Substitutions in a nanobody against Csm2

The target is the CRISPR system Cms protein Csm2 from Alicyclobacillaceae: MTQPPRQDKNGSSAGPNASRPQSRPAPTYNNGYSSAYLAKGYYTDDSKKQIRREIIVEDAERIAHALFSKKMTSTTLYRFFNILRVAYDQLQADKKRDFRAVVNKIDILEPEAKKAVQRDVAPHMFFNFIRDNVRLARQGEENLRAFLRHYQSVICYFPENKKN

The starting nanobody, numbered sequentially along its chain, is: QVQLVESGGGLVQPGGSLRLSCAASGSSFSFTNMGWYRQAPGEQRESVASMWLGRMIFYADSVKGRFTISRDNAKNTVALQMNSLKPEDTAVYYCHAEYLGVTEDLSYWGQGTQVTVSS

Backbone model:
Amino acid sequence: MTQPPRQDKNGSSAGPNASRPQSRPAPTYNNGYSSAYLAKGYYTDDSKKQIRREIIVEDAERIAHALFSKKMTSTTLYRFFNILRVAYDQLQADKKRDFRAVVNKIDILEPEAKKAVQRDVAPHMFFNFIRDNVRLARQGEENLRAFLRHYQSVICYFPENKKN
Amino acid sequence: QVQLVESGGGLVQPGGSLRLSCAASGSSFSFTNMGWYRQAPGEQRESVASMWLGRMIFYADSVKGRFTISRDNAKNTVALQMNSLKPEDTAVYYCHAEYLGVTEDLSYWGQGTQVTVSS
């Protein structure tokens, strides 16, 4: 499974040492959610053996805290983890490992997240987070696994709130 | 070498109860998730109950309200209390555990324990 090319509108030059062209003011990544962290995919290289540390640690922590500051609840966060987990578990239980059979279960995360935003139980940032990760996760089982692990880290960094 | 050992299966009448236990040995780490799958003859293996990150609990719809998963993280064990058993619950029950780390992904299955609910 080949990684998708970088989809940054600026024609991302996040590769070797080439500086990003300054065709507009430098955006501030930390004012909210940005898909820039997914530009290189989840893995350190094409062998897809090791998930990038940033995905598990720095990006997950930043996303968790941003979601919390925008009033995301652990209840909603866990509900979407459950939807993702069902797709993952179906693949693990299937001796044929038919990824096409679980793609629809991955894809439903996006409209479900949009509904959650419309109902004011999730911030718009959460919809963007789900949409961007689903675009990767639907590509194959390695990316589905990586999204699951990324989401677990987001949950681990999400501040606990006894009152929700 | 990690080994998962199930116990507590057996023959029980409809409406009865059984408690399955799964102990992990040979592991120096806590699992990310532990749980139970089951497979009846001629059917696909299906998830029954699981616990993720030591606190998130999930059940198949067919067992909600009748089965309860619990854990002892200090001993890397997980138990499944099965109440109000039905003939449809007859299956081999497998313990499953995963360690989902930053750089490694390890998945383990027990050999299974038979649960038979005879009418």

Every structure and binding outcome here comes from prediction, and none has been measured.

Design 1. Is the variant with L100N and G101P, both in CDR3, predicted to hold on to the target more tightly than the starting nanobody?

Result: Seemingly yes, by a large margin. L100 packs against target R149, and asparagine keeps that contact while adding a hydrogen bond, a natural use for an amide beside an arginine. G101 only grazes R149, and P101 has no steady contact, though proline may stiffen the loop. Either substitution could be responsible. Both are carried forward, and this becomes the working design.

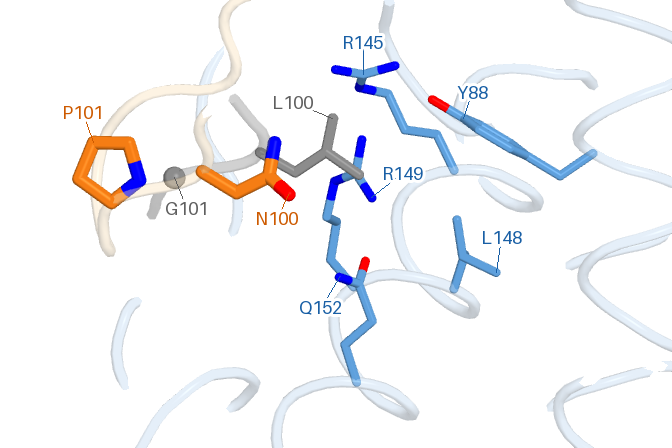
L100N and G101P near target R145, R149 and Q152, with old side chains in gray, new ones in orange and target residues in blue. In every panel, a dashed line is a polar contact in that particular model; the discussion ignores those that don't recur across predictions.

Design 2. If S50V in CDR2 and E98Y in CDR3 were made, would you expect a stronger or weaker binder?

Result: Much weaker, by prediction. E98 hydrogen-bonds to target Y88 and Q92 and forms a salt bridge with R149, whereas the bulky, neutral tyrosine only brushes R149 and Q152. V50 loses the serine's faint contact with target R85 and D89. The nanobody shifts, and its framework residues Y37 and R45 leave target A93. Removing the acid is a plausible cause. The working design stays.

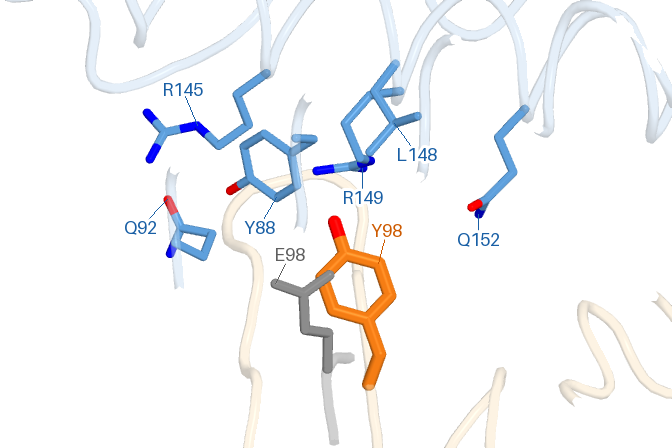
E98Y near target Y88, Q92, R149 and Q152.

Design 3. Is predicted binding preserved, improved or reduced following F58I in CDR2 and D105Q in CDR3?

Result: Greatly reduced, and neither is kept. In the working design, F58 lies against target F81, N82 and R85, while D105 forms salt bridges with target R145 and R149. Isoleucine lacks the flat ring and glutamine lacks the charge, so both losses may matter. The variant cannot be placed reliably on the target, leaving its contacts unknown.

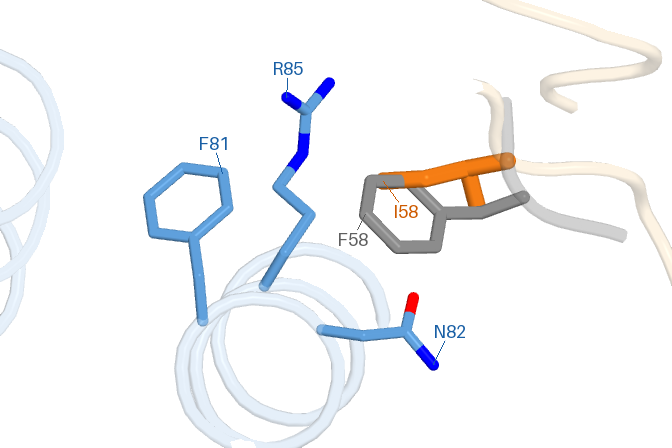
F58I near target F81, N82 and R85.

Design 4. Does the variant with S50W in CDR2 and T103A in CDR3 grip the modelled target more tightly?

Result: Seemingly not; its predicted grip loosens sharply. Tryptophan packs on target R85, which serine hardly reached, and A103 loses the threonine's light touch on target Q50. The nanobody moves, with its Y37 and E98 engaging R85, but it gives up target A93 and the packing of its W52 on target Y88. The large ring may not fit the original arrangement. Both are discarded.

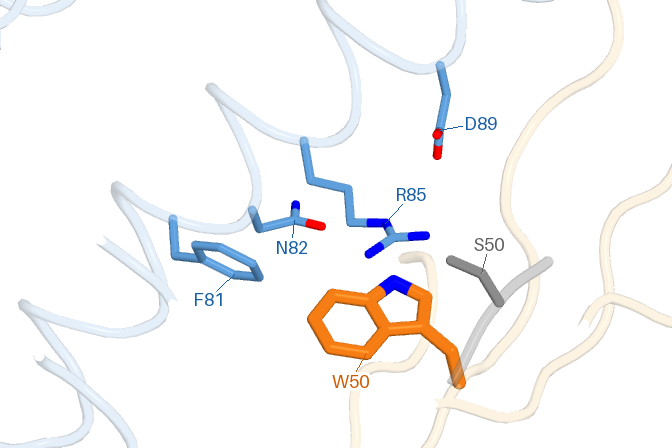
S50W near target F81, N82, R85 and D89.

Design 5. With N100D and D105E in CDR3, would you call the modelled binder stronger or weaker?

Result: Weaker, as modelled. D100 trades the asparagine's hydrogen bond to target R149 for a salt bridge. The longer E105 retains both of its salt bridges but stops packing on R149, and binder R45 loses its hydrogen bond to the backbone of target A93. With binder residues 98 and 105 already pairing with R149, another acid may crowd like charges together. The working design is unchanged.

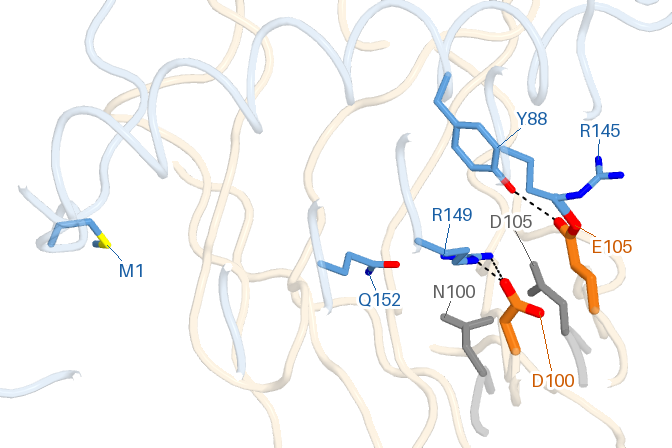
N100D and D105E near target R145, R149 and Q152.

Design 6. Following T103S and S107L in CDR3, is computed binding preserved, improved or reduced?

Result: Reduced. The smaller S103 packs on target Q50, which threonine only skimmed. L107 grazes target Y88 and Q92, where serine grazed Q92 alone. Elsewhere, binder R55 loses its hydrogen bond to target Y78, and binder V102 comes off target I56. The local contacts do not explain the decline, though these more distant losses might. Neither substitution is retained.

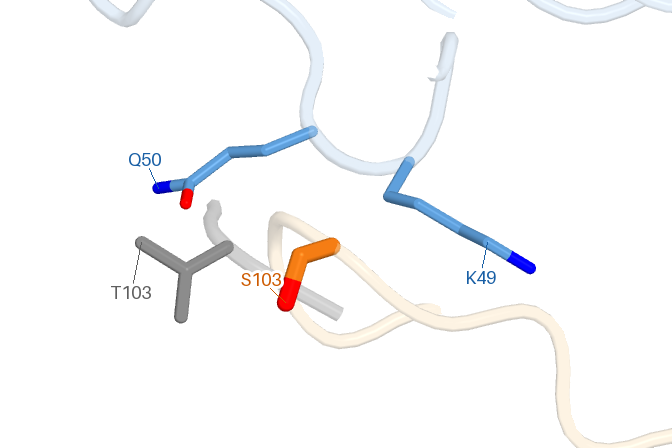
T103S beside target K49 and Q50.

Design 7. Is the variant with M56A and F58I, both in CDR2, expected to hold the target more tightly?

Result: Seemingly not; its predicted hold is far looser. M56 reaches across target Y78, F81 and I155, and F58 also covers F81. Alanine and isoleucine offer this hydrophobic patch much less surface. As in design 3, which shares F58I, no dependable binding position emerges. That casts suspicion on losing the ring, without isolating it. The working design stands.

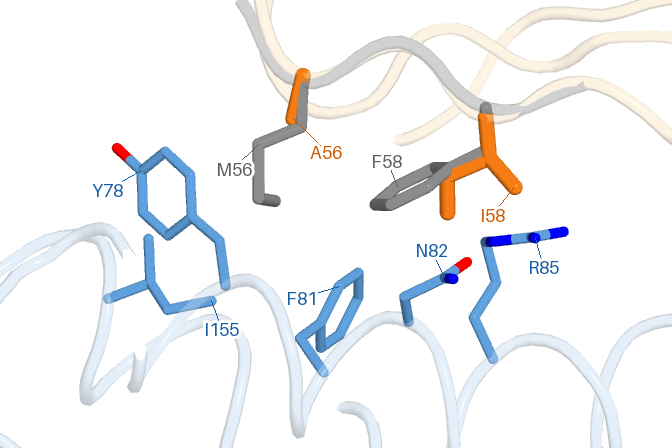
M56A and F58I, laid onto the earlier design's pose, near target Y78, F81, N82, R85 and I155.

Design 8. If T32S in CDR1 and M56Y in CDR2 were made, would the predicted binder be stronger or weaker?

Result: Much weaker. Y56 still packs on target Y78 and I155 but misses F81, and S32 loses the threonine's slight contact with target Q152. Binder R45 and R55 also lose their hydrogen bonds to target A93 and Y78, respectively. Together with M56A, this suggests that the patch suits a long, flexible side chain over a short or rigid one. Both are dropped.

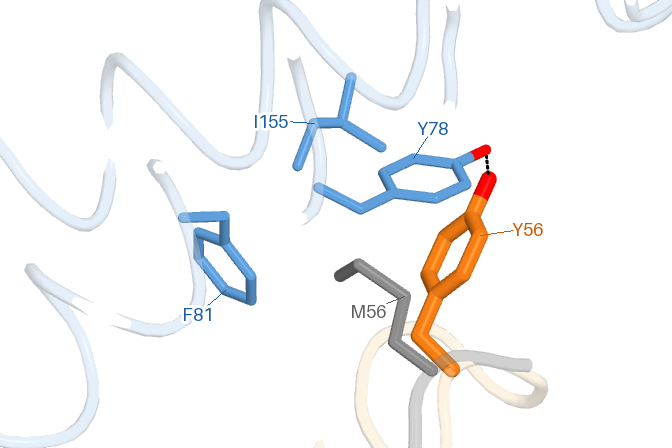
M56Y near target Y78, F81 and I155.

Design 9. Is modelled binding preserved, improved or reduced after S50A and L53V in CDR2?

Result: Greatly reduced. L53 rests on target I155 and C156, and the shorter valine may not reach these nonpolar neighbours. Alanine removes the hydroxyl of S50, which sits at the edge of contact with target R85 and D89. The variant's placement is too uncertain to check either idea, and the working design remains.

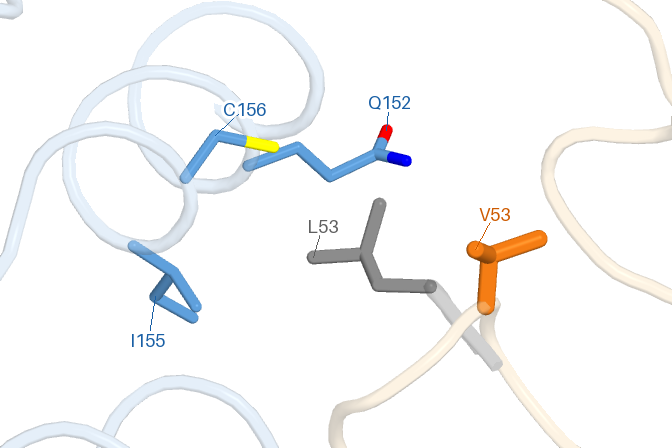
L53V, laid onto the earlier design's pose, near target Q152, I155 and C156.

Design 10. Does the variant with L53A and F58N in CDR2 hold on more tightly in the prediction?

Result: Seemingly not; its predicted grip slackens a great deal. A53 only grazes the leucine's partners, target I155 and C156. N58 hydrogen-bonds to target N82 but abandons F81 and R85. The nanobody shifts away from target A93, and its W52 leaves target Y88. New hydrogen bonds, including ones to target Q152 and the F158 backbone, apparently cannot replace the hydrophobic packing. Neither substitution goes forward.

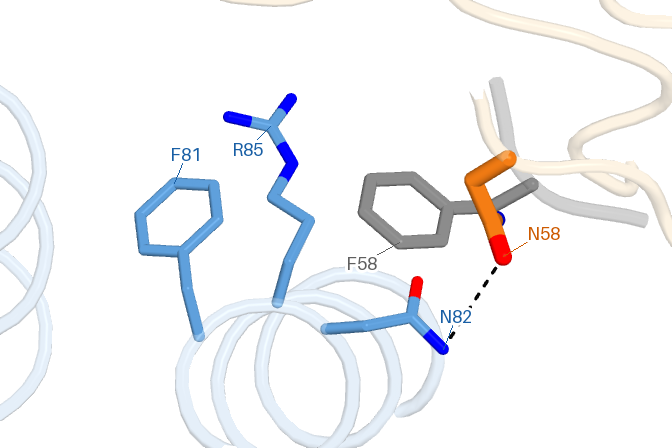
F58N near target F81, N82 and R85.

Design 11. Would you expect E98S and D105Q in CDR3 to give a stronger or weaker binder?

Result: Far weaker, by prediction. Both acids pair with target R149, and D105 also pairs with R145. Neither neutral replacement keeps any steady contact. The nanobody slides off target A93, and its Y37 and S50 hydrogen-bond to target R85 instead. The two acids probably anchor CDR3 on the arginines, so that removing them unsettles the whole interface. The working design keeps both acids.

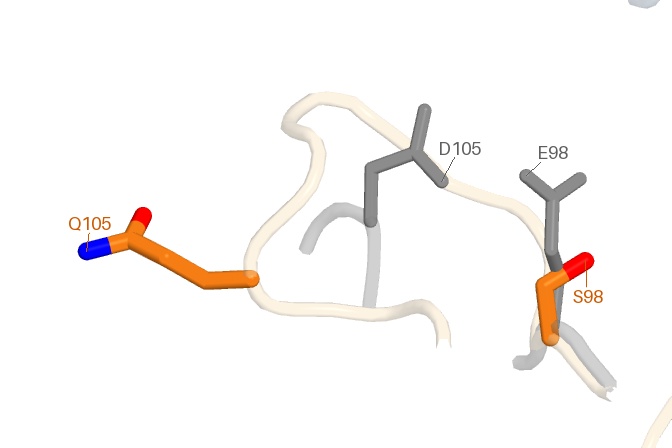
E98S and D105Q, with the old binder laid onto the new pose and no target residue close enough to be drawn.

Design 12. Is predicted binding preserved, improved or reduced following W52F in CDR2 and E98D in CDR3?

Result: Reduced. W52 spans target F81, R85, Y88, L148 and Q152, whereas the smaller phenylalanine covers F81, N82 and R85. D98 leaves target Y88, Q92 and R149 and pairs with R85 as the nanobody shifts. Both substitutions preserve the type of chemistry but shorten the reach, which may be why they cannot hold the original arrangement. They are set aside.

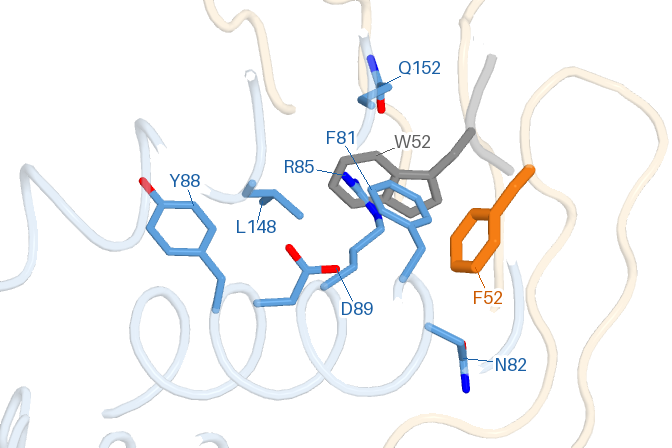
W52F near target F81, R85, Y88, L148 and Q152.

Design 13. Is the variant with S28T in CDR1 and V102I in CDR3 computed to hold the target more tightly?

Result: Seemingly yes. Position 28 has no steady contact before or after. V102 packs on target I56 and V57, while the larger isoleucine only brushes those two and target R53, so direct contacts do not explain the gain. Binder N33 and N100 both acquire hydrogen bonds to target Q152, perhaps because the loops settle differently. Both substitutions join the working design.

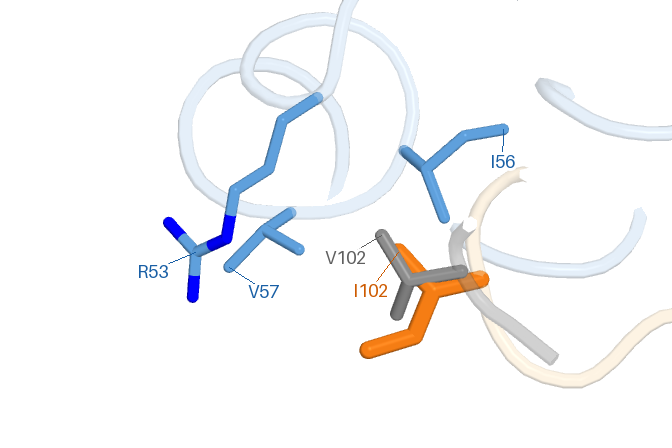
V102I near target R53, I56 and V57.

Design 14. If T28D in CDR1 and N100L in CDR3 were made, would you call the modelled binder stronger or weaker?

Result: Much weaker. Position 28 still has no steady contact. Leucine packs on target R149 as asparagine does, but cannot supply its hydrogen bond to target Q152. Binder N33 also loses Q152, and binder E98 loses its salt bridge to R149. This agrees with design 1 in suggesting an amide at position 100, although T28D may contribute. The working design stays.

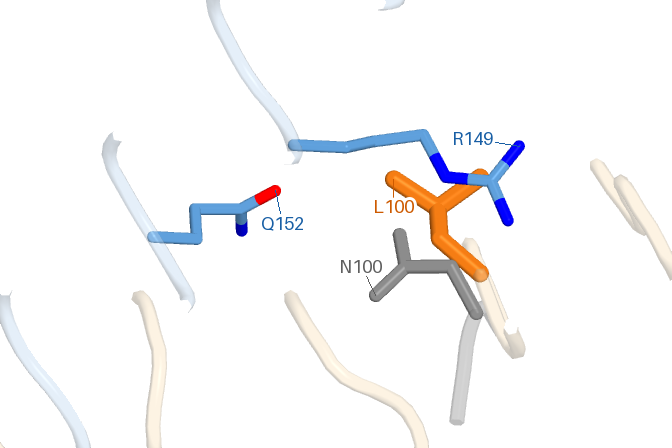
N100L beside target R149 and Q152.

Design 15. After W52Y in CDR2 and N100F in CDR3, is computed binding preserved, improved or reduced?

Result: Reduced. Y52 keeps target F81 and R85 but, like phenylalanine earlier, misses Y88, L148 and Q152. F100 packs on target R149 and Q152 without the asparagine's hydrogen bond. In the binder framework, Y37 loses target A93 and S47 loses target D89. A single ring again seems too small to replace W52. Neither substitution is adopted.

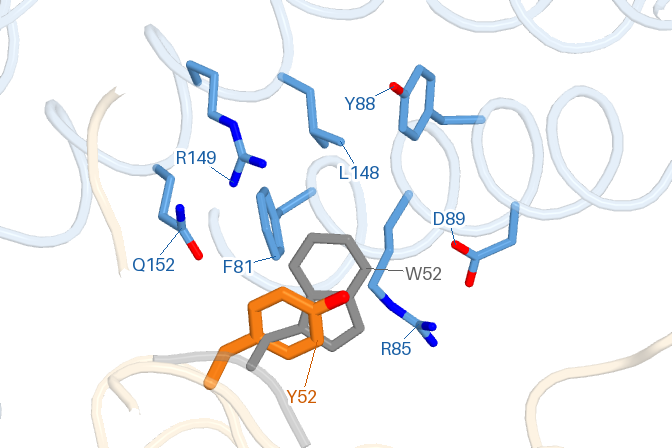
W52Y near target F81, R85, Y88, L148 and Q152.

Design 16. Does the variant with T32V in CDR1 and E98D in CDR3 have a tighter predicted grip?

Result: Seemingly not; its grip is modelled as far looser. D98 keeps the salt bridge to target R149 but loses the glutamate's hydrogen bond and packing with target Y88. V32 loses a marginal contact with target Q152, and binder N100 no longer hydrogen-bonds to Q152. As in design 12, aspartate appears too short to serve both Y88 and R149. Both are rejected.

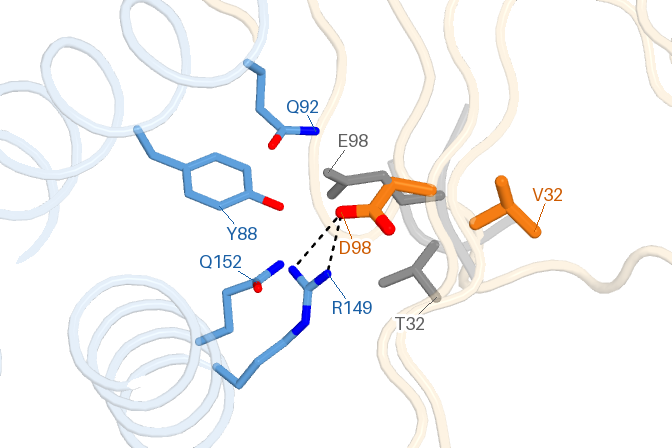
E98D and T32V near target Y88, Q92, R149 and Q152.

The best overall is design 13, which carries S28T, L100N, G101P and V102I. It has a confidently modelled interface and is predicted to bind far better than the starting nanobody. Its sequence is: QVQLVESGGGLVQPGGSLRLSCAASGSTFSFTNMGWYRQAPGEQRESVASMWLGRMIFYADSVKGRFTISRDNAKNTVALQMNSLKPEDTAVYYCHAEYNPITEDLSYWGQGTQVTVSS

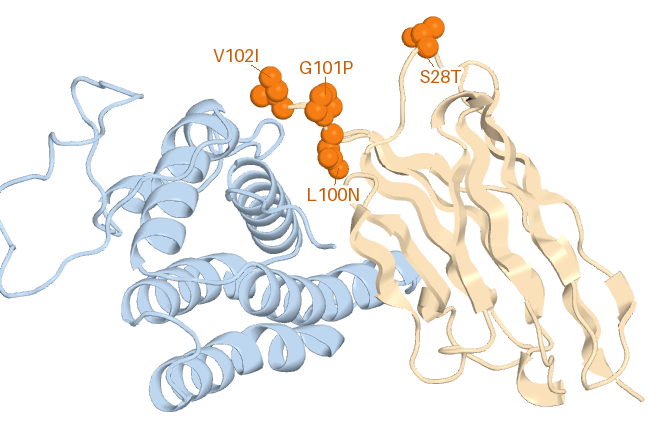
The whole final complex, with the target in pale blue, the binder in pale orange and side chains that differ from the start as orange spheres.

Because substitutions come in pairs, preferences at single positions are inferences. The predictions favor large hydrophobic side chains in CDR2: W52 across target F81, R85, Y88, L148 and Q152, L53 against I155 and C156, flexible M56 over Y78, F81 and I155, and aromatic F58 against F81, N82 and R85.

In CDR3 they favor polar side chains of the appropriate length: E98 linking target Y88 and R149, D105 pairing with target R145 and R149, and a neutral amide, N100, beside target R149 and Q152. Binder P101 and I102 accompany the gains, though their own contributions are unclear. The binder framework also takes part, with Y37, R45 and S47 holding the target's D89 and A93 region, and many weaker variants lose the A93 contacts.

The predictions argue against shrinking the hydrophobic CDR2 residues, putting tyrosine at binder position 56, or replacing the small S50. They also disfavor neutralizing or resizing the two CDR3 acids, and placing an acid or a hydrophobic side chain at binder position 100.